# Designing a minibinder for a Ligilactobacillus agilis protein

The target is a predicted DNA-binding, ribbon-helix-helix domain-containing protein from Ligilactobacillus agilis.

Target sequence: MVKLTRKLITITEQQNQHLNTLSAQTGMPVTEIIRRMIDNSNEVNFKQIVGSNDAKLAEYKKVKASLKYYIYLLNRATNSISQIEKRVSSDSKLDYETLNVLNLIKQQLSDLRGDVDEYCKSNTNK

Starting binder: MNKKKKKKKIKKLLQKLLKILEDSVDELSNVIKNGKNDDKKEIKRIAGRIRKYAKKIKKLLQQ

Computed backbone of the complex, before any changes:
Amino acid sequence: MVKLTRKLITITEQQNQHLNTLSAQTGMPVTEIIRRMIDNSNEVNFKQIVGSNDAKLAEYKKVKASLKYYIYLLNRATNSISQIEKRVSSDSKLDYETLNVLNLIKQQLSDLRGDVDEYCKSNTNK
Amino acid sequence: MNKKKKKKKIKKLLQKLLKILEDSVDELSNVIKNGKNDDKKEIKRIAGRIRKYAKKIKKLLQQ
């Protein structure tokens, strides 16, 4: 069962109109549209969204790498492990995709372990 | 004035926990790669360890 939570955000009037138009065109509630946009985000898409040369976005990348991204990464890793466990319980075969997912998780944890030195040193560009 | 010692302890613990987690994921990959069909118990045991240490790491990051 997926738990739902609330986050208060402020959006522009143009963004609000865009969401309302999408809602009217699809019959889908605005909250569901936003959930699907979030679910369809990935590392490549995320770079496009926040990859501007704005100094504020560069600072945001550092925050992402230090806390929110680490939590997101750990949650994503444990969710993937739970899916593998479900496949085992239902006698589904484990395949190359499973090994690829595990290899990705291992690499992300290695990157996180490397980033811990930067997080704890507080030696990023201050 | 315990902030410096607390940060150093947290760093060391995070490094240890992340290494255990990384090694556990590698262990799971090896069990699956070896293709032993009767390793359901072992896979579940390793998966439980991964969830346990991931939870510990998340708690430390949120301090």

All structures and binding changes here are computed predictions, not experimental observations.

## 1. Q15Y+E22I

How does Q15Y+E22I change predicted affinity? It probably raises it. On the binder's first helix, Y15 gives up glutamine's hydrogen bond to target D117 but lies against R113 and V116. I22 trades a salt bridge with target R113 for packing across K106, L109, S110 and R113. Covering the greasy stems of these charged residues may outweigh the lost polar bonds. This design becomes the current lead.

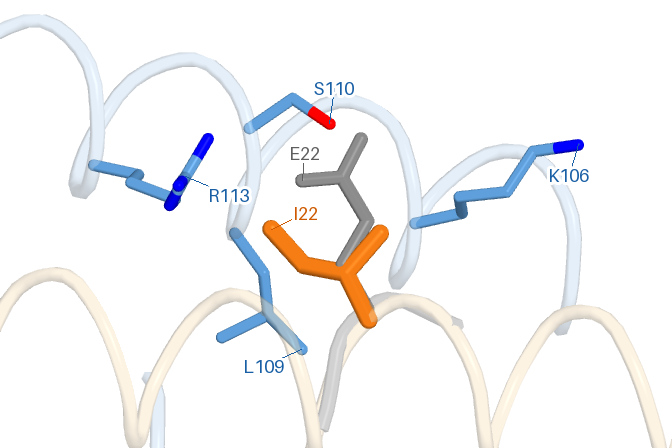
E22I beside target K106, L109, S110 and R113, with the old side chain gray, the new one orange and target residues blue. These views use one predicted model apiece and draw its polar contacts as dashes; a bond that most other predictions lack is treated as absent in the text.

## 2. I57W+L61D

How does I57W+L61D alter modelled recognition of the target? Recognition worsens sharply, and no reliable pose emerges. In the current lead's second helix, I57 touches target L74, and L61 meets L67, Y70 and Y119. Tryptophan may crowd this nonpolar patch, while aspartate would bury a charge in it.

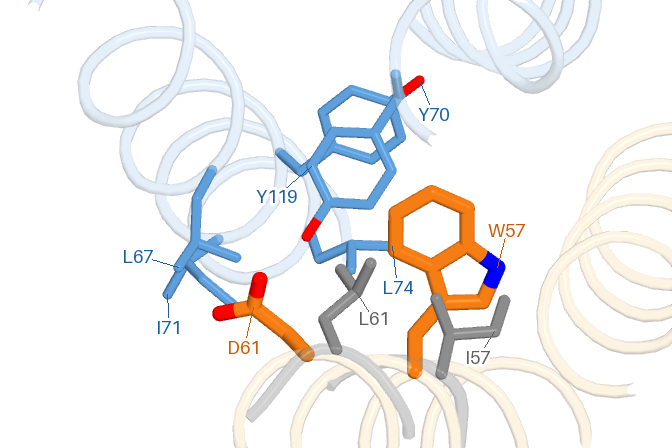
I57W+L61D laid onto the earlier pose, near target L67, Y70, L74 and Y119.

## 3. L18F+R51K

Does L18F+R51K cost any predicted binding? No, binding holds, though the pose changes. Binder position 18 moves from target R113 to Y70, L74 and L112, and position 51 leaves T78 and its E85 salt bridge for Q108. The ring's new nonpolar contacts may offset the lost bridge. The current lead stays.

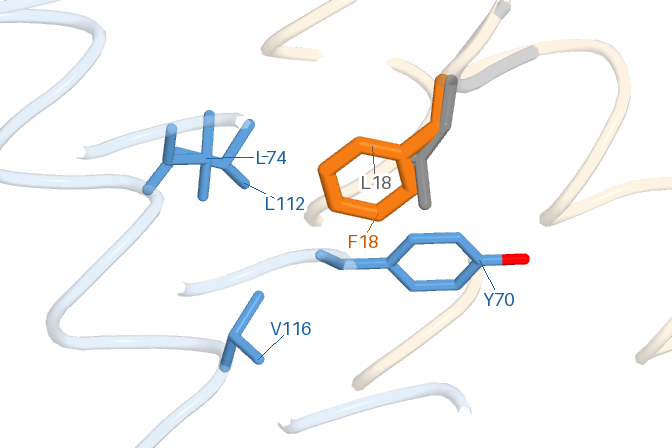
L18F near target Y70, L74, L112 and V116, with the old binder laid onto the new pose.

## 4. I22E+V25L+R51L

Would I22E+V25L+R51L be expected to bind less well than the current lead? Yes, far less well, with no trustworthy pose. The mutations undo binder I22's broad packing, enlarge V25 where it meets target L102, I105 and K106, and remove the charge that pairs with target E85. Any of these could be responsible.

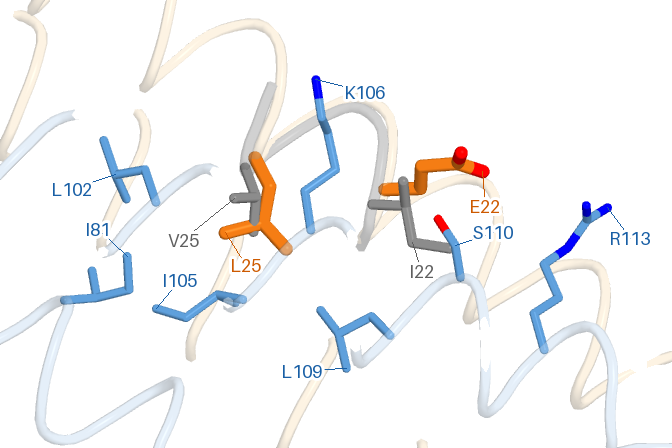
I22E+V25L laid onto the earlier pose, near target L102, I105, K106, L109 and R113.

## 5. L18Y+D26W+Q62W

Does L18Y+D26W+Q62W weaken or strengthen predicted binding? It weakens it greatly. The binder repositions, with Y18 against target Y70 and L74, and W62 against E118 and Y119 instead of I71. W26 finds no lasting partner, so the new rings apparently fail to repay the loss of D26's salt bridge to target K106.

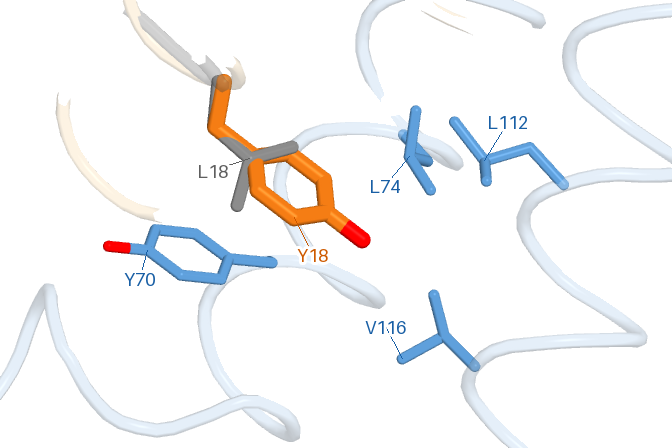
L18Y near target Y70, L74, L112 and V116, with the old binder laid onto the new pose.

## 6. Y15N+K40M

What does Y15N+K40M do to computed affinity? It probably lowers it a great deal. Binder N15 hydrogen-bonds to target R113 but loses the ring's packing on R113 and V116. On the second helix, M40 keeps target V88 and adds S89. These modest contact changes do not readily explain so large a drop.

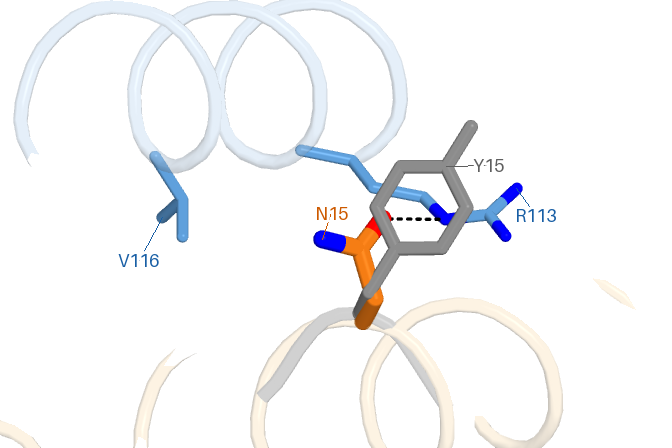
Y15N beside target R113 and V116.

## 7. K11S+I22E

How does K11S+I22E affect modelled recognition? Recognition worsens. Binder K11 packs against target C120 and forms a salt bridge with D117, whereas the short serine only grazes the surface. E22 regains the bridge to target R113 but loses K106 and L109. Both mutations reduce packing, which plausibly matters more than the recovered bridge.

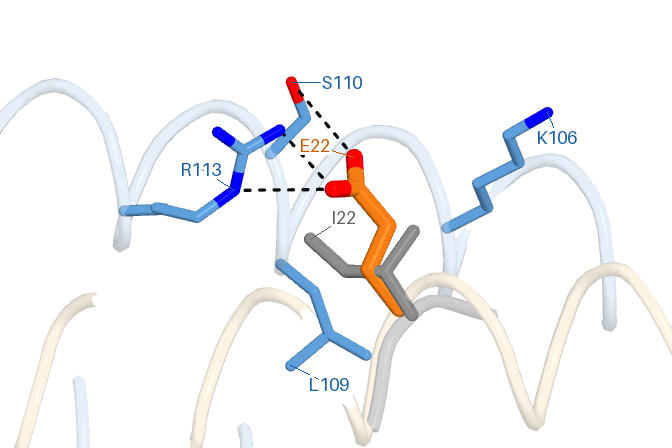
I22E beside target K106, L109, S110 and R113.

## 8. K11E+K33R

Is there a predicted binding cost to K11E+K33R? Yes, binding is lost, and the pose shifts. Binder E11 hydrogen-bonds to target Y119 in place of the lysine's D117 bridge, and R33 brushes target R87 rather than resting on L99. Reversing the charge beside acidic D117 may push the first helix out of place.

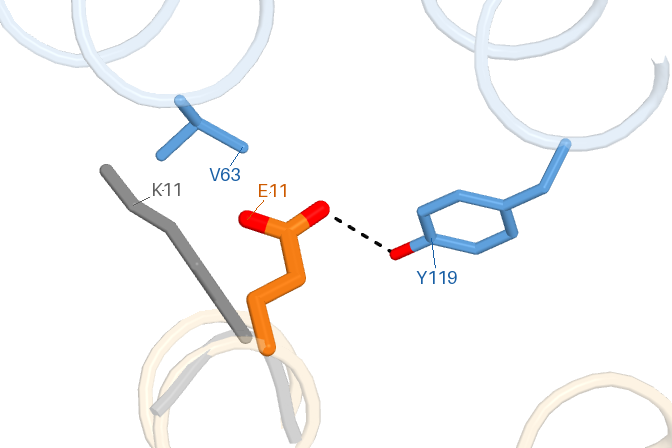
K11E near target V63 and Y119, with the old binder laid onto the new pose.

## 9. K40R+R51E

Would K40R+R51E bind less well than the current lead in the model? Yes, much less well. In a changed pose, binder R40 leaves target V88 for a salt bridge with D95, and E51 lies against Q108. Glutamate would repel target E85, the former partner of position 51, which may explain the move.

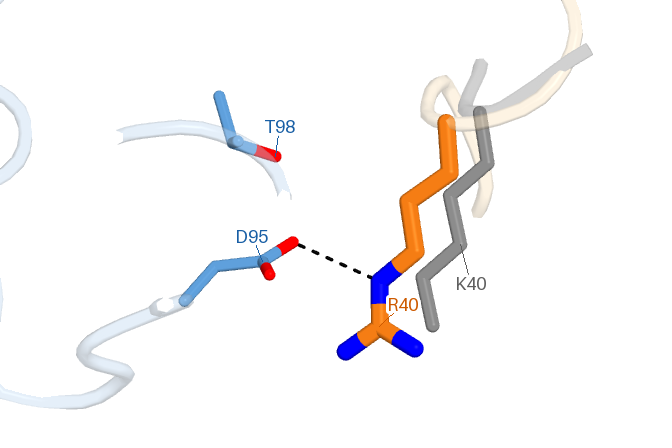
K40R near target D95 and T98, with the old binder laid onto the new pose.

## 10. R51H+K58Y

Is R51H+K58Y predicted to weaken or strengthen binding? It weakens it severely, leaving no dependable pose. Histidine is short and mostly uncharged, a poor substitute in binder R51's bridge to target E85. Tyrosine may also fit badly where binder K58 lies along target I71 and L74 and hydrogen-bonds to N75.

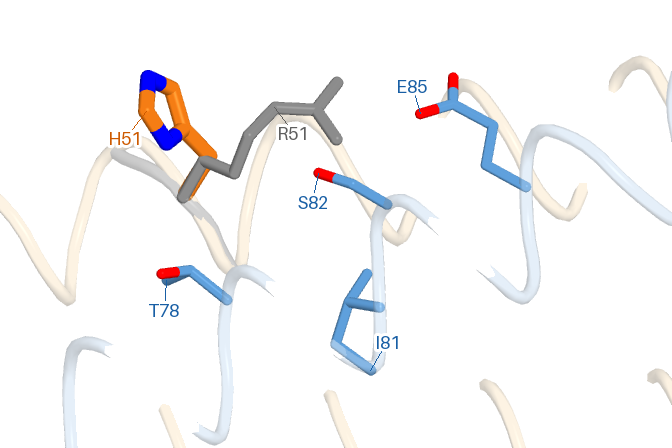
R51H laid onto the earlier pose, near target T78, I81, S82 and E85.

## 11. D26Q+K33V

How does D26Q+K33V change expected affinity? It probably lowers it. The binder sits differently: Q26 has no stable contact, and V33 makes a backbone hydrogen bond with target R87 instead of packing on L99. Neutralising the partner of target K106 may remove an anchor for the first helix.

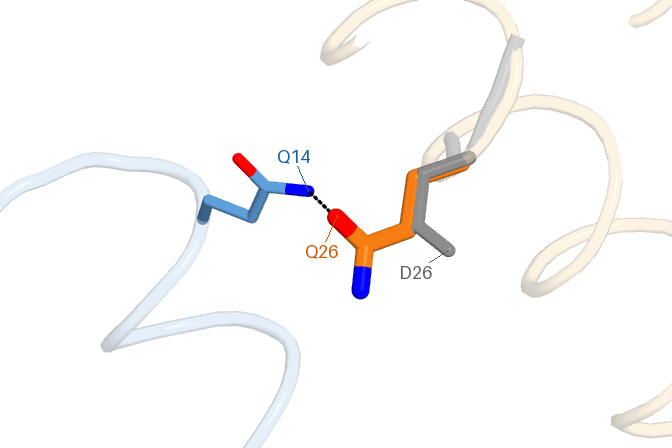
D26Q with target Q14, the old binder laid onto the new pose.

## 12. Y15W+K19Y+L21E

How does Y15W+K19Y+L21E alter predicted recognition? Recognition deteriorates badly, and the model cannot place the binder with confidence. Larger side chains at binder positions 15 and 19 may crowd target R113, while E21 puts a charge where leucine meets target L109. Their effects cannot be separated.

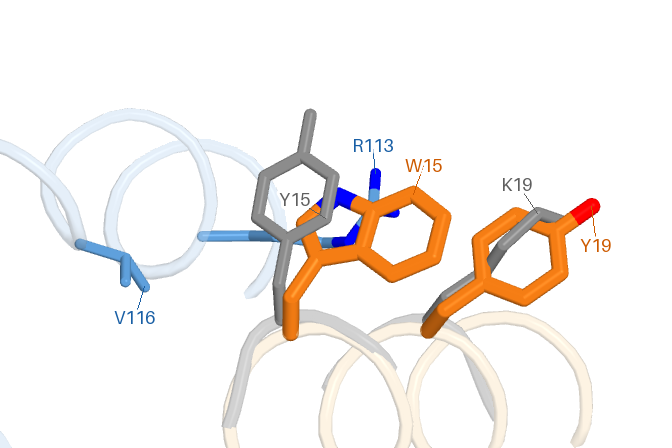
Y15W+K19Y laid onto the earlier pose, near target R113 and V116.

## 13. R51K+A54L

Does R51K+A54L cost any modelled binding? No, it gains binding. Binder A54 hardly reaches the target, but L54 packs against L74, A77 and T78, apparently filling spare room. Binder K51 keeps the E85 salt bridge and exchanges T78 for packing on I81 and a hydrogen bond to S82. Both mutations carry forward into the new lead.

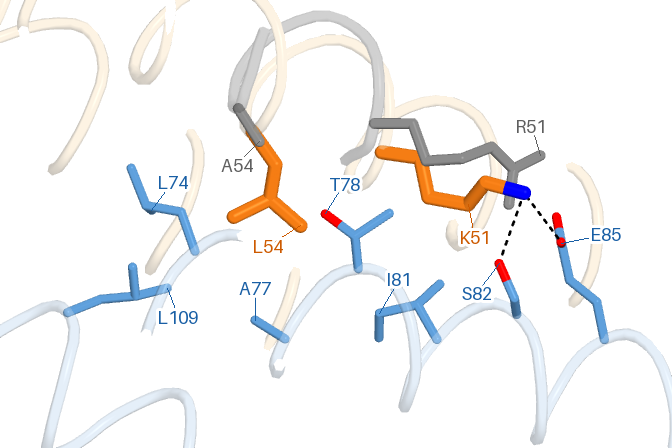
R51K+A54L beside target L74, A77, T78, I81, S82 and E85.

## 14. Y15N+K44R

Would Y15N+K44R be predicted to bind less well than the current lead? No, about as well. Binder N15 retains the hydrogen bonds to target R113 but loses V116 and D117, while R44 keeps V88 and loses S89. Y15N is tolerated here, so the drop in design 6 may reflect K40M or the different background. The lead is unchanged.

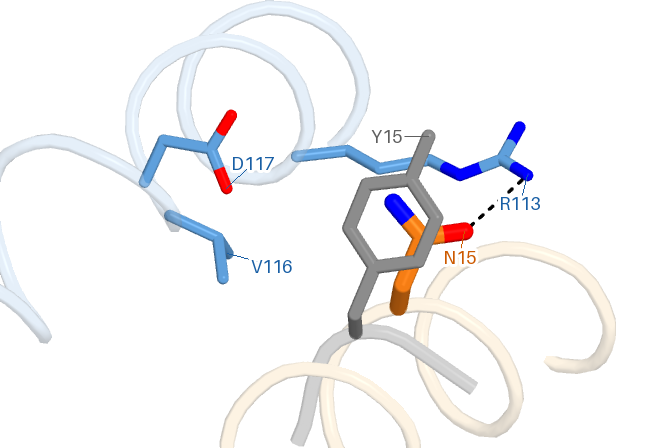
Y15N beside target R113, V116 and D117.

## 15. L14Y+I22M+I32L

Does L14Y+I22M+I32L weaken or strengthen computed binding? It weakens it. Binder Y14 touches only target V116, as leucine does. M22 keeps target L109 and S110 but loses K106 and R113, and L32 keeps L94 but loses L99. Shape seems to matter as well as hydrophobicity, since both isoleucines cover more than their replacements.

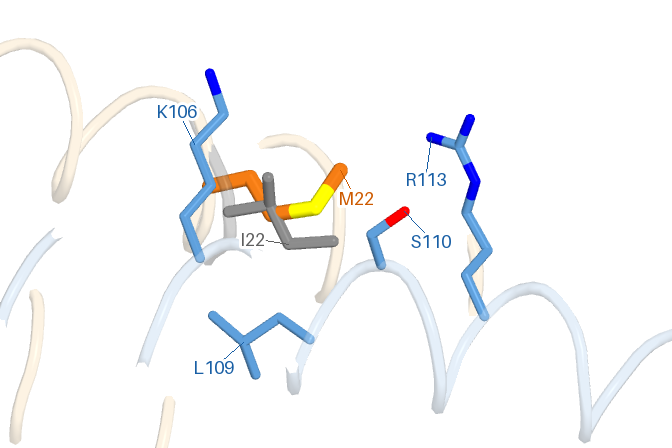
I22M beside target K106, L109, S110 and R113.

## 16. L18F+I22V+A47D

How does L18F+I22V+A47D change predicted affinity? It probably lowers it substantially. The pose changes, taking binder F18 to target Y70, L74, L112 and V116, V22 to L73, and D47 to V101. In the lead, binder A47 sits against target E85, so an aspartate there would face a like charge. Valine also offers less surface than I22.

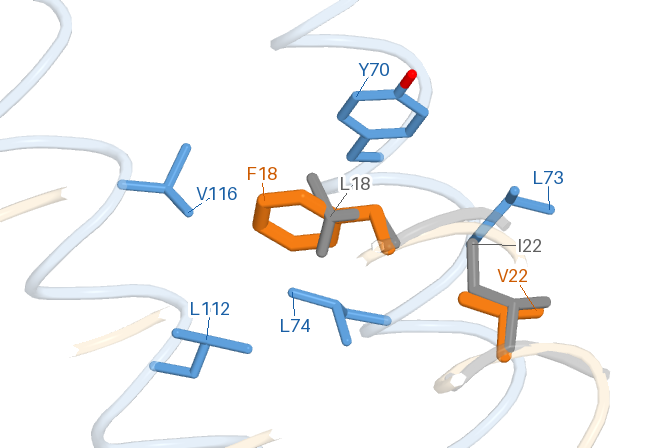
L18F+I22V near target Y70, L73, L74, L112 and V116, with the old binder laid onto the new pose.

## 17. Y15F+L54I+L61K

What does Y15F+L54I+L61K do to modelled recognition? Recognition worsens. Binder F15 preserves the ring's packing but lacks tyrosine's side-chain hydrogen bond to target R113. I54 loses target T78, and K61 swaps I71 for Y70 while bringing a charge beside L67. Several small penalties may add up.

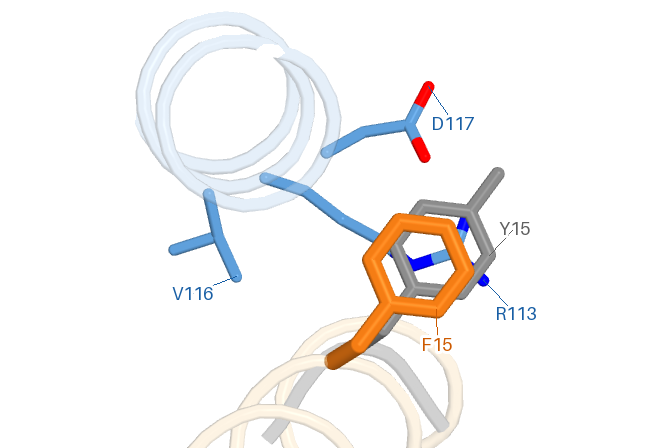
Y15F beside target R113, V116 and D117.

## 18. K8L+K11M+K19G

Does K8L+K11M+K19G sacrifice any predicted binding? No, binding improves. Binder K8 only skims target T124, whereas L8 packs against C120 and N123. M11 lies on target V116 and Y119 rather than Y119 and C120, offering nonpolar reach that serine and glutamate lack. G19 gives up most contact with target R113 but may relieve repulsion between positive charges. This design becomes the current lead.

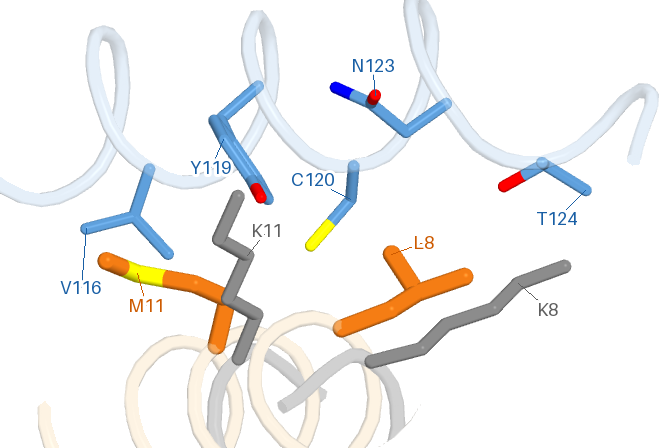
K8L+K11M beside target V116, Y119, C120, N123 and T124.

## 19. D26N+G48L+I50F

Would D26N+G48L+I50F be expected to bind less well than the current lead? Yes, less well. Binder N26 reduces the salt bridge with target K106 to a hydrogen bond, and L48 finds no steady partner. F50 adds target A77 and L109 to I81, but binder I22, L54 and K58 each lose contact, suggesting that the ring disturbs the fit. The lead stays.

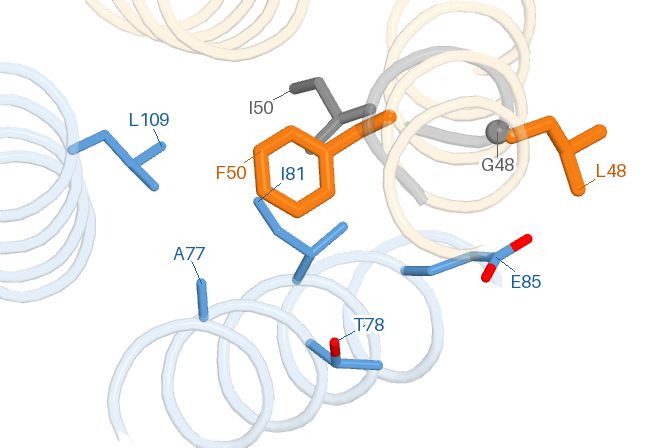
G48L+I50F beside target A77, T78, I81, E85 and L109.

## What this target wants

The best design is number 18, carrying K8L+K11M+Q15Y+K19G+E22I+R51K+A54L. It is predicted to bind far better than the starting binder, with a confidently modelled interface.

Final binder: MNKKKKKLKIMKLLYKLLGILIDSVDELSNVIKNGKNDDKKEIKRIAGRIKKYLKKIKKLLQQ

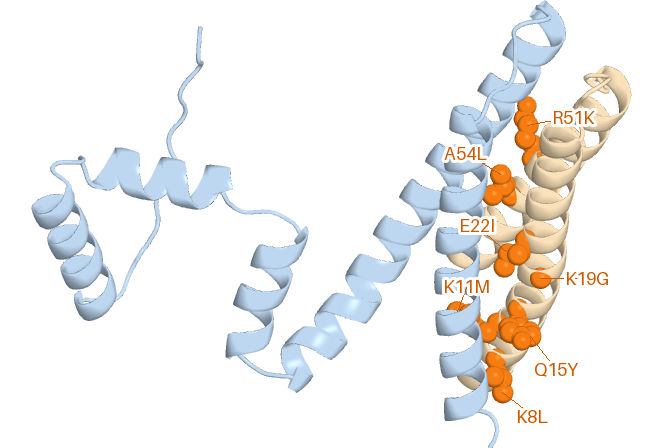
The final complex, with the target pale blue, the binder pale orange and side chains that differ from the start as orange spheres.

Because the mutations come in groups, each position's role is an inference. On the binder's first helix, the predictions favor aliphatic side chains: L8 and M11 against target V116 to N123, L18 and L21 against L109 to R113, and V25 and I32 against L94 to K106. Position 22 does best as isoleucine, spanning target K106 to R113. Tyrosine suits position 15 beside target R113, though asparagine can be tolerated.

On the second helix, they favor a small residue at 47 and aliphatic residues at 50, 54, 57 and 61, facing target I81, A77, L74, I71 and L67. Charges are favored where they have partners: binder D26 with target K106, and binder K51 with target E85.

The predictions argue against acids facing target E85 or D117, charges at binder positions 21 and 61, and neutralising position 26 or 51. Extra bulk appears useful where there is room, as at position 54, but designs adding rings at 14, 18, 50, 57 or 58 bring no predicted gain.